The target is glutaconyl-CoA decarboxylase subunit gamma from Chloroflexota, possibly just one domain of it.

Target sequence: MKYIATLNDKTFTIEINREDRILCDGVERAVDFRLIDQQHVYSLLLDNASYEALVQEREGEYWVFVRGYLFAVRVEDERERRLREASGERHGPSGEVAIKAPMPGLIVAVLVQEGQPVRKGEKLVLLESMKMQNEIRAPRDGTVKAVRVKPGQSAEQNQVLVVLS

Starting binder: SSRSSRSSRWSRRARRIERKLREALRMSLNLRRFLREEGIDEDDPEVKEILKYIYKLLAAIAPVISA

Predicted complex (target, then binder):
């Protein structure tokens, strides 16, 4: 099976063979996936390192939260990509990224404000879930277009926290 | 809301198959082999759509670990 993934304006060709092995741009990644809760949390084994990732889908956009970073990935097969390109359809403004809560939790802090420039990896929001503080970080350089939450607010899964442009 | 809408669209059979595939992921099993052992036809259009959904979840991780 072949998919096209888009992350930070870069495209990747992803193949998953019948043995569930993943090739990224023709290079096999030694990735072993195991779902560790009932819904969304995966354990990854990559190049002898272990990671925990949260992965969720909404409308062709996939949120991957790993190592304190939230990544927004568009995943489409070749047919879906051809249809999108032929129609000129936008799945969202080019260069804008909505940063969404990967899980329900309490907003402990909002570390940015509207108009603020940010770099990849900069902390945007602190979200407390499962007795741990999770640092929601910028997946790329950008400028804060909107802040949709306040400290002390409860956030639902998939709720928009910050928009970067 | 979009996640609720998708869940509501799937038949009872589709939701059962999705649960089985998630169980296979908890055990790190090959998904297509697991379906075959459960007597589920992977060429069934409904099963294909569920497999596609799960494979897209897995495919989303690959660029992240390559970055």
């Amino acid at each position: 099976m072949k998919y096209i993934a888009t992350l930070n304006d870069k495209t990747f060709t992803i193949e998953i063979n019948r043995e569930d092995r993943i090739l990224c741009d023709g290079v096999e990644r030694a990735v072993d996936f195991r779902l560790i809760d009932q819904q969304h949390v995966y354990s990854l084994l990559l190049d002898n390192a272990s990671y925990e990732a949260l992965v969720q889908e909404r409308e062709g956009e996939y949120w991957v939260f790993v190592r304190g970073y939230l990544f927004a990935v568009r995943v489409e097969d070749e047919r879906e990509r051809r249809l999108r390109e032929a129609s000129g359809e936008r799945h969202g403004p080019s260069g804008e990224v909505a940063i969404k809560a990967p899980m329900p939790g309490l907003i402990v802090a909002v570390l940015v404000q509207e108009g603020q420039p940010v770099r990849k990896g900069e902390k945007l929001v602190l979200l407390e879930s499962m007795k741990m503080q999770n640092e929601i970080r910028a997946p790329r350089d950008g400028t804060v277009k909107a802040v949709r939450v306040k400290p002390g607010q409860s956030a639902e899964q998939n709720q928009v926290l910050v928009v970067l442009s | 809301s979009s996640r609720s809408s998708r869940s509501s669209r799937w038949s009872r059979r589709a939701r059962r198959i999705e649960r089985k595939l998630r169980e296979a992921l908890r055990m790190s099993l090959n998904l297509r082999r697991f379906l075959r052992e459960e007597g589920i036809d992977e060429d069934d259009p409904e099963v294909k759509e569920i497999l596609k959904y799960i494979y897209k979840l897995l495919a989303a991780i690959a660029p992240v670990i390559s970055a």

All structures and binding effects here are computed predictions, not measurements.

## Round 1

R32Y+I61V changes binder Arg32, which sits against the like-charged target Arg18, and Ile61, which packs on target Phe33, Leu44 and Val55. With these mutations, predicted affinity falls. No reliable pose emerges. Valine may underfill the hydrophobic patch, but the two changes can't be separated.

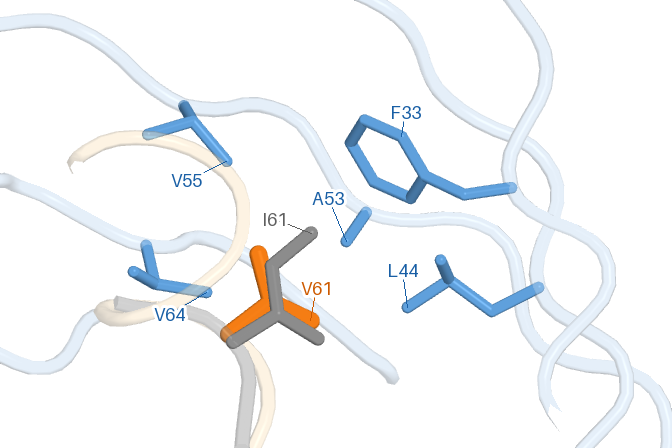
I61V near target Phe33, Leu44 and Val55, with the old side chain gray, the new one orange and target residues blue. The close-ups each come from a single predicted structure, whose polar contacts are dashed; the description keeps to bonds found in a majority of the models.

## Round 2

In L31I+L58E, Leu31 has a backbone hydrogen bond to target Asp20, and Leu58 rests on target Phe33 and Tyr42. Should the binder carry both mutations, its affinity is expected to fall. The model can't place it confidently, plausibly because burying a carboxylate against aromatic rings is costly.

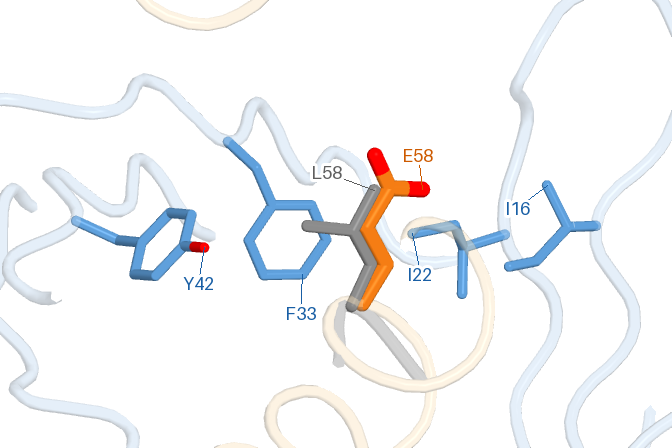
L58E beside target Ile16, Ile22, Phe33 and Tyr42.

## Round 3

E42P+A59R+A67Q replaces Glu42, salt-bridged to target Arg18; Ala59, nestled against target Tyr3 and Ile14; and Ala67, which has no steady contact. It leaves the predicted hold far looser than the incumbent's. There is no dependable pose. Arginine probably crowds a spot sized for alanine, and losing the salt bridge could add to that.

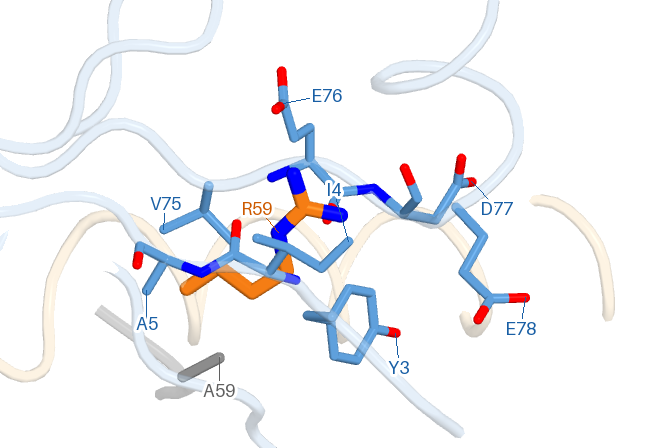
A59R overlaid on the incumbent's pose, near target Tyr3, Ala5 and Val75.

## Round 4

R6K+K56T pairs Arg6, with no steady target contact, and Lys56, which lies along target Tyr3, Tyr62 and Val75 and forms a salt bridge with Glu80. Swap these in and the binder is predicted to be far weaker. Its placement becomes uncertain. I suspect the threonine, which has neither lysine's reach nor its charge.

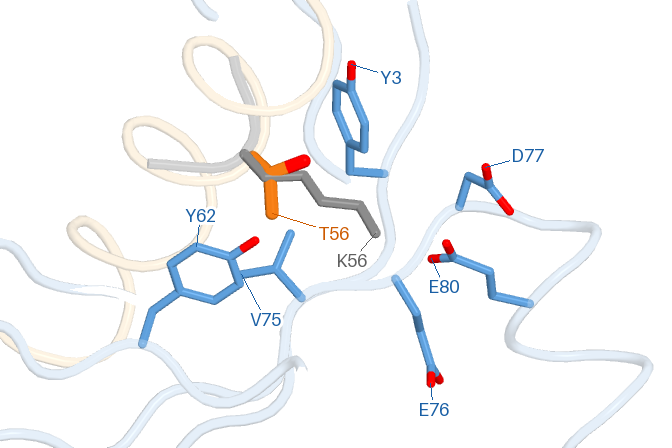
K56T overlaid on the incumbent's pose, near target Tyr3, Tyr62, Val75 and Glu80.

## Round 5

S28G+I54Y alters loop residue Ser28, hydrogen-bonded to the backbone of target Phe33, and Ile54, which makes no lasting contact. The entry is a predicted improvement and becomes the incumbent.

Gly28 only grazes target Asp32 and Arg34, as Tyr54 does Phe33 and Tyr42, so direct contacts explain little. Glycine may let the loop settle differently: binder Met27 gains a backbone hydrogen bond with target Arg34, and binder Asn30 shifts from target Arg18 to Glu19 and Asp20.

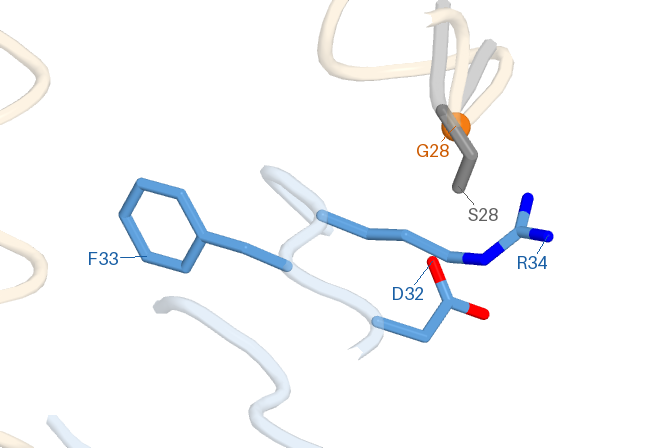
S28G next to target Asp32, Phe33 and Arg34.

## Round 6

In P63D+I65V+S66D, Pro63 packs on target Phe12, Ile65 on target Leu44, Leu46 and Tyr51, and Ser66 brushes Leu46. This variant shows a large loss in computed affinity. No convincing complex forms, likely because two aspartates now face a greasy surface.

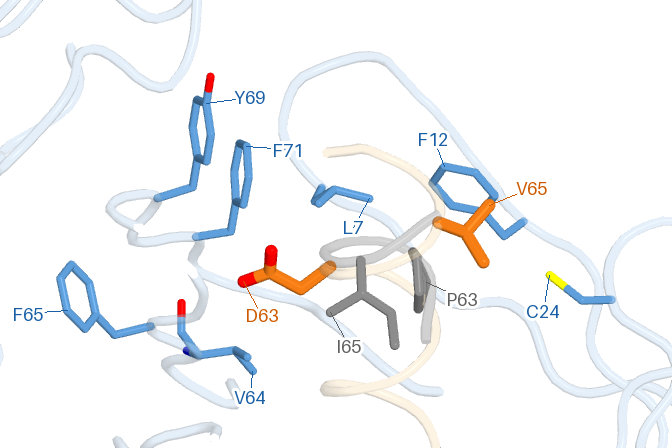
P63D and I65V with target Leu7, Phe12, Val64 and Phe71.

## Round 7

N30T+A59G changes Asn30, which touches target Asp20 and hydrogen-bonds to the Glu19 backbone, and Ala59, still on target Tyr3 and Ile14. Through these mutations, modelled affinity drops.

Thr30 keeps the Asp20 contact without the hydrogen bond, while Gly59 hardly reaches target Ala5, Ile14 and Val75. Removing alanine's methyl probably leaves a gap and makes the helix less stable.

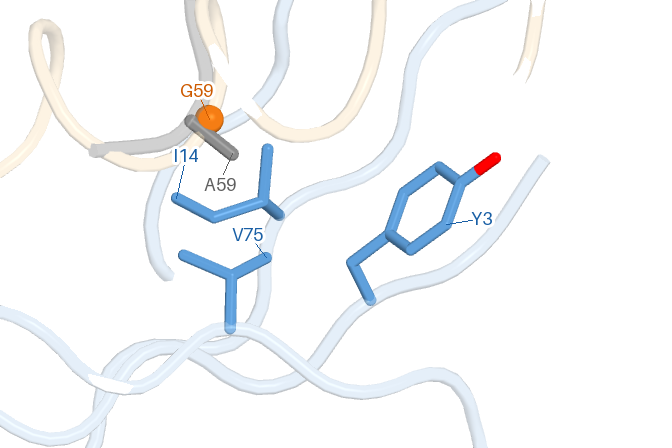
A59G facing target Tyr3, Ile14 and Val75.

## Round 8

L51F+Y54W enlarges Leu51, which has no steady contact, and Tyr54, lightly touching target Phe33 and Tyr42. If the binder carries this pair, its predicted affinity falls.

Phe51 merely skims target Glu19, and Trp54 skims Phe33. Hydrogen bonds from binder Arg26, Met27 and Asn30 disappear, suggesting that the bulk disturbs the neighboring segment while adding little packing.

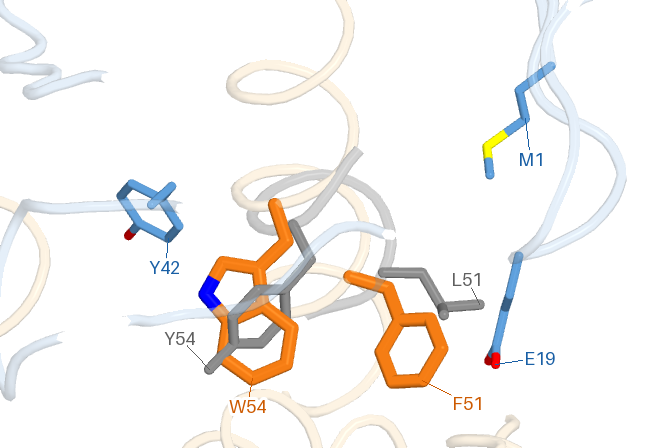
Y54W and L51F near target Met1, Glu19 and Tyr42.

## Round 9

A60D+I61L changes Ala60, tucked against target Tyr62 and Val73, and Ile61, now on target Tyr42, Leu44, Ala53 and Val55. It leaves the modelled grip much looser. With no trustworthy pose, my best guess is the buried charge at 60, though leucine's different branching may also fit poorly.

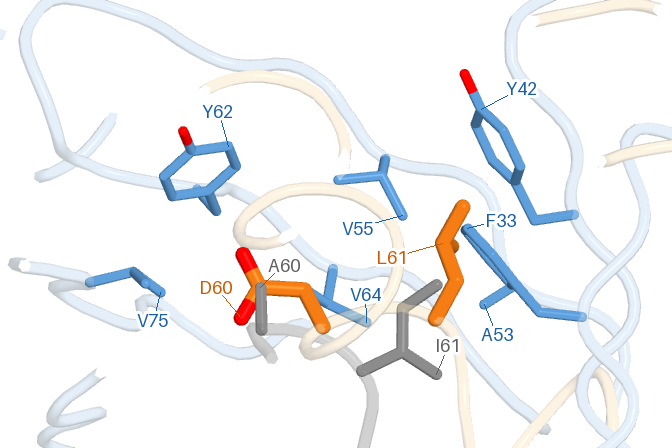
I61L and A60D overlaid on the incumbent's pose, near target Tyr42, Val55 and Tyr62.

## Round 10

K56R+I61R replaces Lys56, the partner of target Glu80, and Ile61, in the hydrophobic patch around target Leu44 and Val55. Put in both arginines and you get a far weaker binder by prediction. The pose is unresolved. Position 56 keeps its charge, so forcing a charge into the nonpolar site at 61 seems the likelier problem.

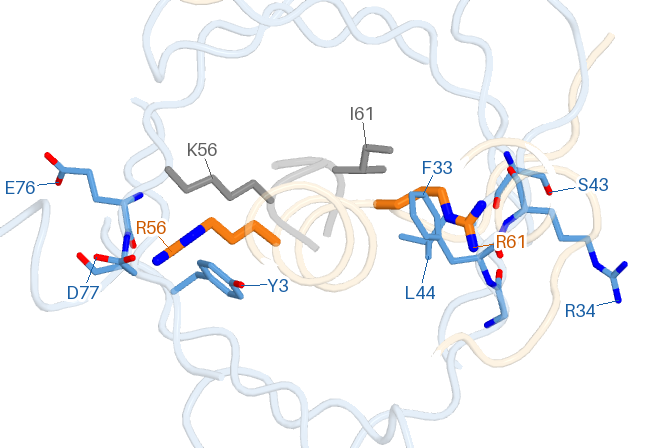
K56R and I61R overlaid on the incumbent's pose, near target Tyr3, Phe33, Leu44 and Asp77.

## Round 11

In R32I+Y55V, Arg32 touches target Arg18 and hydrogen-bonds to the Asn17 backbone. Tyr55 covers target Met1, Tyr3, Ile16 and Asp20, also hydrogen-bonding to Asp20. This entry is a large predicted regression. No firm pose remains, perhaps because neither replacement has a polar tip and valine can't cover what the ring did.

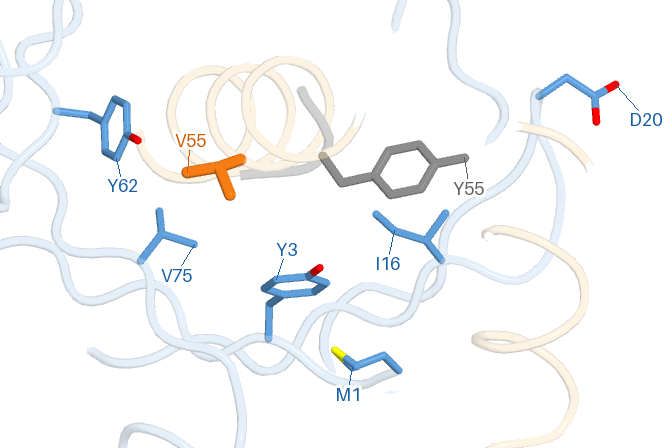
Y55V among target Met1, Tyr3, Ile16 and Asp20.

## Round 12

S66L+A67Q changes the binder's last two residues, which only brush target Leu46 and Leu7, respectively. The variant gains computed affinity and takes over as incumbent.

Leu66 packs on target Cys24, Arg29 and Leu46, while Gln67 packs on Leu7 and hydrogen-bonds to Asn8. Together they appear to anchor the helix end on underused surface. A67Q was also in round 3, where its companions probably caused the loss.

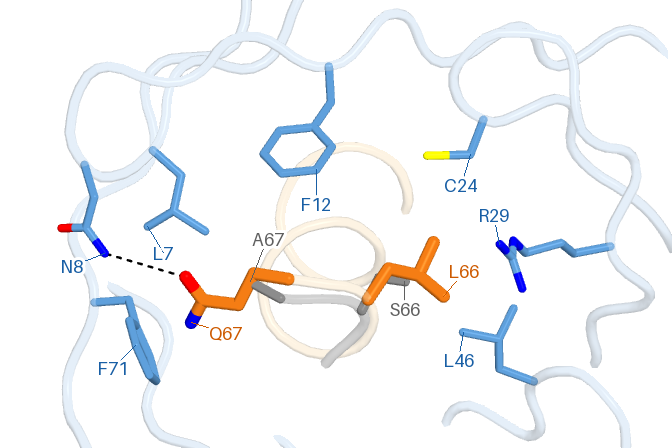
S66L and A67Q with target Leu7, Asn8, Cys24, Arg29 and Leu46.

## Round 13

In R22A+L57W+L58W, Arg22 leans on target Leu35. Leu57 contacts target Phe33, Tyr42, Val55 and Tyr62, and Leu58 contacts Ile16, Ile22, Phe33 and Leu44. With the binder modified this way, predicted affinity declines.

Trp57 reaches target His40 and Trp58 reaches Asp20, but Ala22 nearly loses Leu35, and binder Leu25 comes off target Phe33 and Arg34. The big rings may push that neighboring helix away.

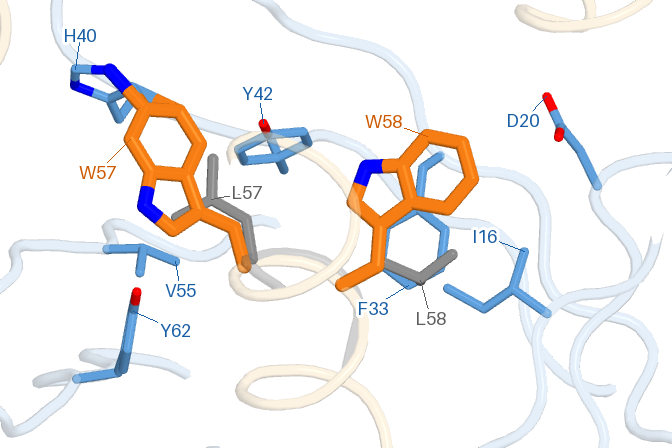
L58W and L57W against target Ile16, Phe33, His40, Tyr42 and Tyr62.

## Round 14

R26Y+Y53F+P63E replaces Arg26 on target Leu35, Tyr53 on target Glu57, and Pro63 on target Phe12 and Ile14. Should the binder take all three, its affinity is expected to drop.

Tyr26 moves to target Ile36 and Gln38, and Phe53 adds Tyr62. Glu63 packs on target Ala5, Leu7, Phe12 and Val73 and hydrogen-bonds to the Leu7 backbone. Those gains may not pay for burying a charge, especially as binder Leu25 loses packing on target Arg34, Leu35 and Tyr42.

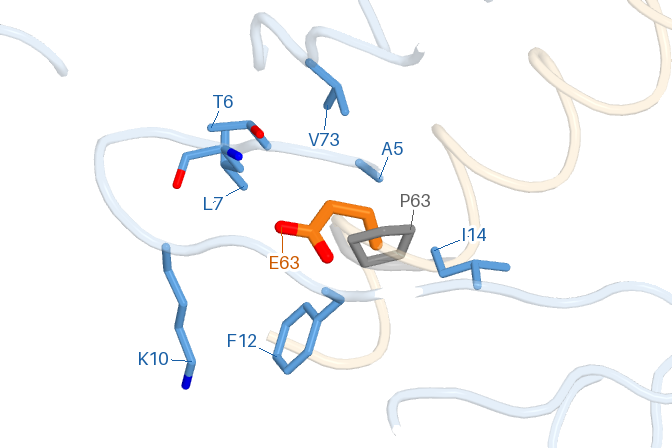
P63E among target Ala5, Leu7, Phe12 and Val73.

## Round 15

R22V+A60V changes Arg22, on target Leu35, and Ala60, on target Tyr62 and Val73. It leaves the predicted hold looser than the incumbent's.

Val22 scarcely reaches Leu35. Val60 adds target Val75, but binder Lys52 loses its salt bridge to target Glu80, and binder Leu57 leaves target Phe33. Even valine may be large enough to shift the helix.

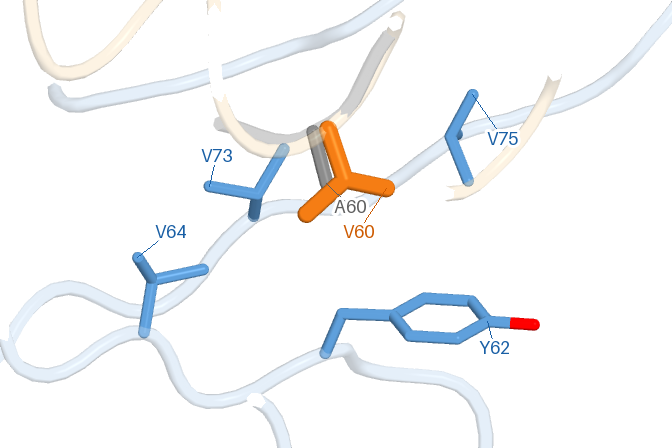
A60V against target Tyr62, Val64, Val73 and Val75.

## Round 16

R22K+L57V+P63A alters Arg22 on target Leu35, Leu57 on target Phe33, Tyr42, Val55 and Tyr62, and Pro63 on target Phe12 and Ile14. Swap these in and the binder ends up stronger in the prediction, becoming the incumbent.

Lys22 and Val57 keep their predecessors' partners, and Ala63 keeps Phe12. Binder Tyr53 and Tyr54 gain packing on target Tyr62 and Tyr42, respectively. Removing a helical proline and trimming position 57 could help the helix seat, though no mutation is isolated.

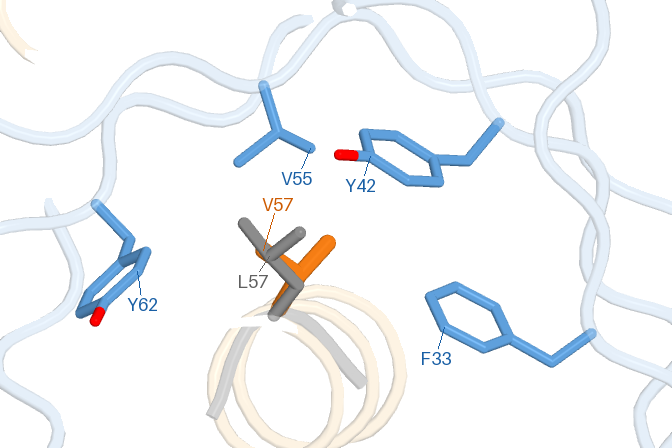
L57V among target Phe33, Tyr42, Val55 and Tyr62.

## Round 17

R3S+I65A shortens Arg3, which has no steady contact, and Ile65, which packs on target Leu46 and Tyr51. The entry shows about no change in predicted affinity, so the incumbent stays.

Ser3 has no steady contact either. Ala65 keeps only Tyr51, while binder Leu66 picks up target Phe12, which may compensate.

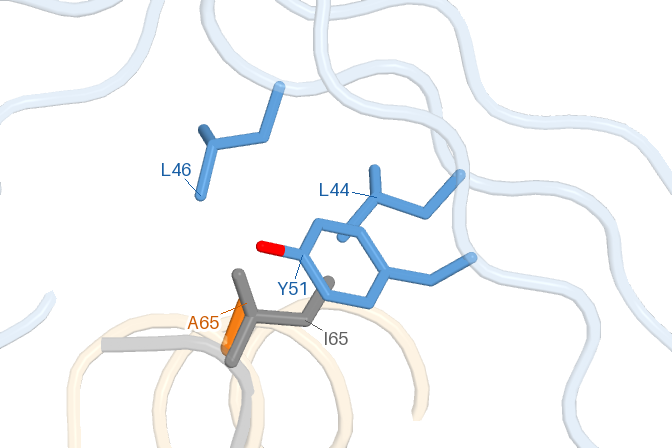
I65A near target Leu44, Leu46 and Tyr51.

## What the target wants

The best design comes from round 16 and carries R22K+S28G+I54Y+L57V+P63A+S66L+A67Q. It has a confidently modelled interface and is predicted to bind far better than the start.

Final binder: SSRSSRSSRWSRRARRIERKLKEALRMGLNLRRFLREEGIDEDDPEVKEILKYYYKVLAAIAAVILQ

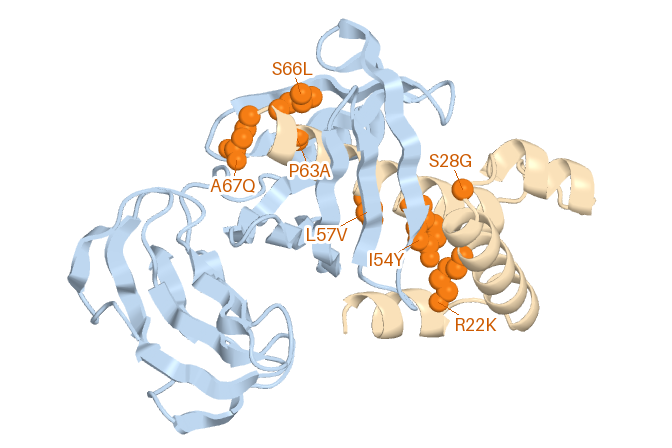
The final complex, with the target pale blue, the binder pale orange and side chains changed from the start as orange spheres.

Since mutations always came in groups, single-position preferences are inferences. The predictions favor a binder whose C-terminal helix lays a nonpolar face across the target's strands. That means moderate aliphatic side chains at Val57, Leu58, Ile61 and Val64, alanines at 59, 60 and 63, and leucine at 66 followed by glutamine. Position 65 seems to tolerate alanine.

Around that core, they favor Tyr55 for packing and hydrogen bonding, and Lys52 and Lys56 facing the target's acidic Asp77 and Glu80. Target Leu35 appears to suit a long side chain at binder position 22, with Leu25 packed alongside. Gly28 and Tyr54 are favored as a pair.

The predictions argue against charges at 58 through 61 or at 63, aspartate at 66, tryptophans at 54, 57 and 58, and shortening 55, 56 or 59. New contacts from a larger side chain can come at the cost of existing ones nearby.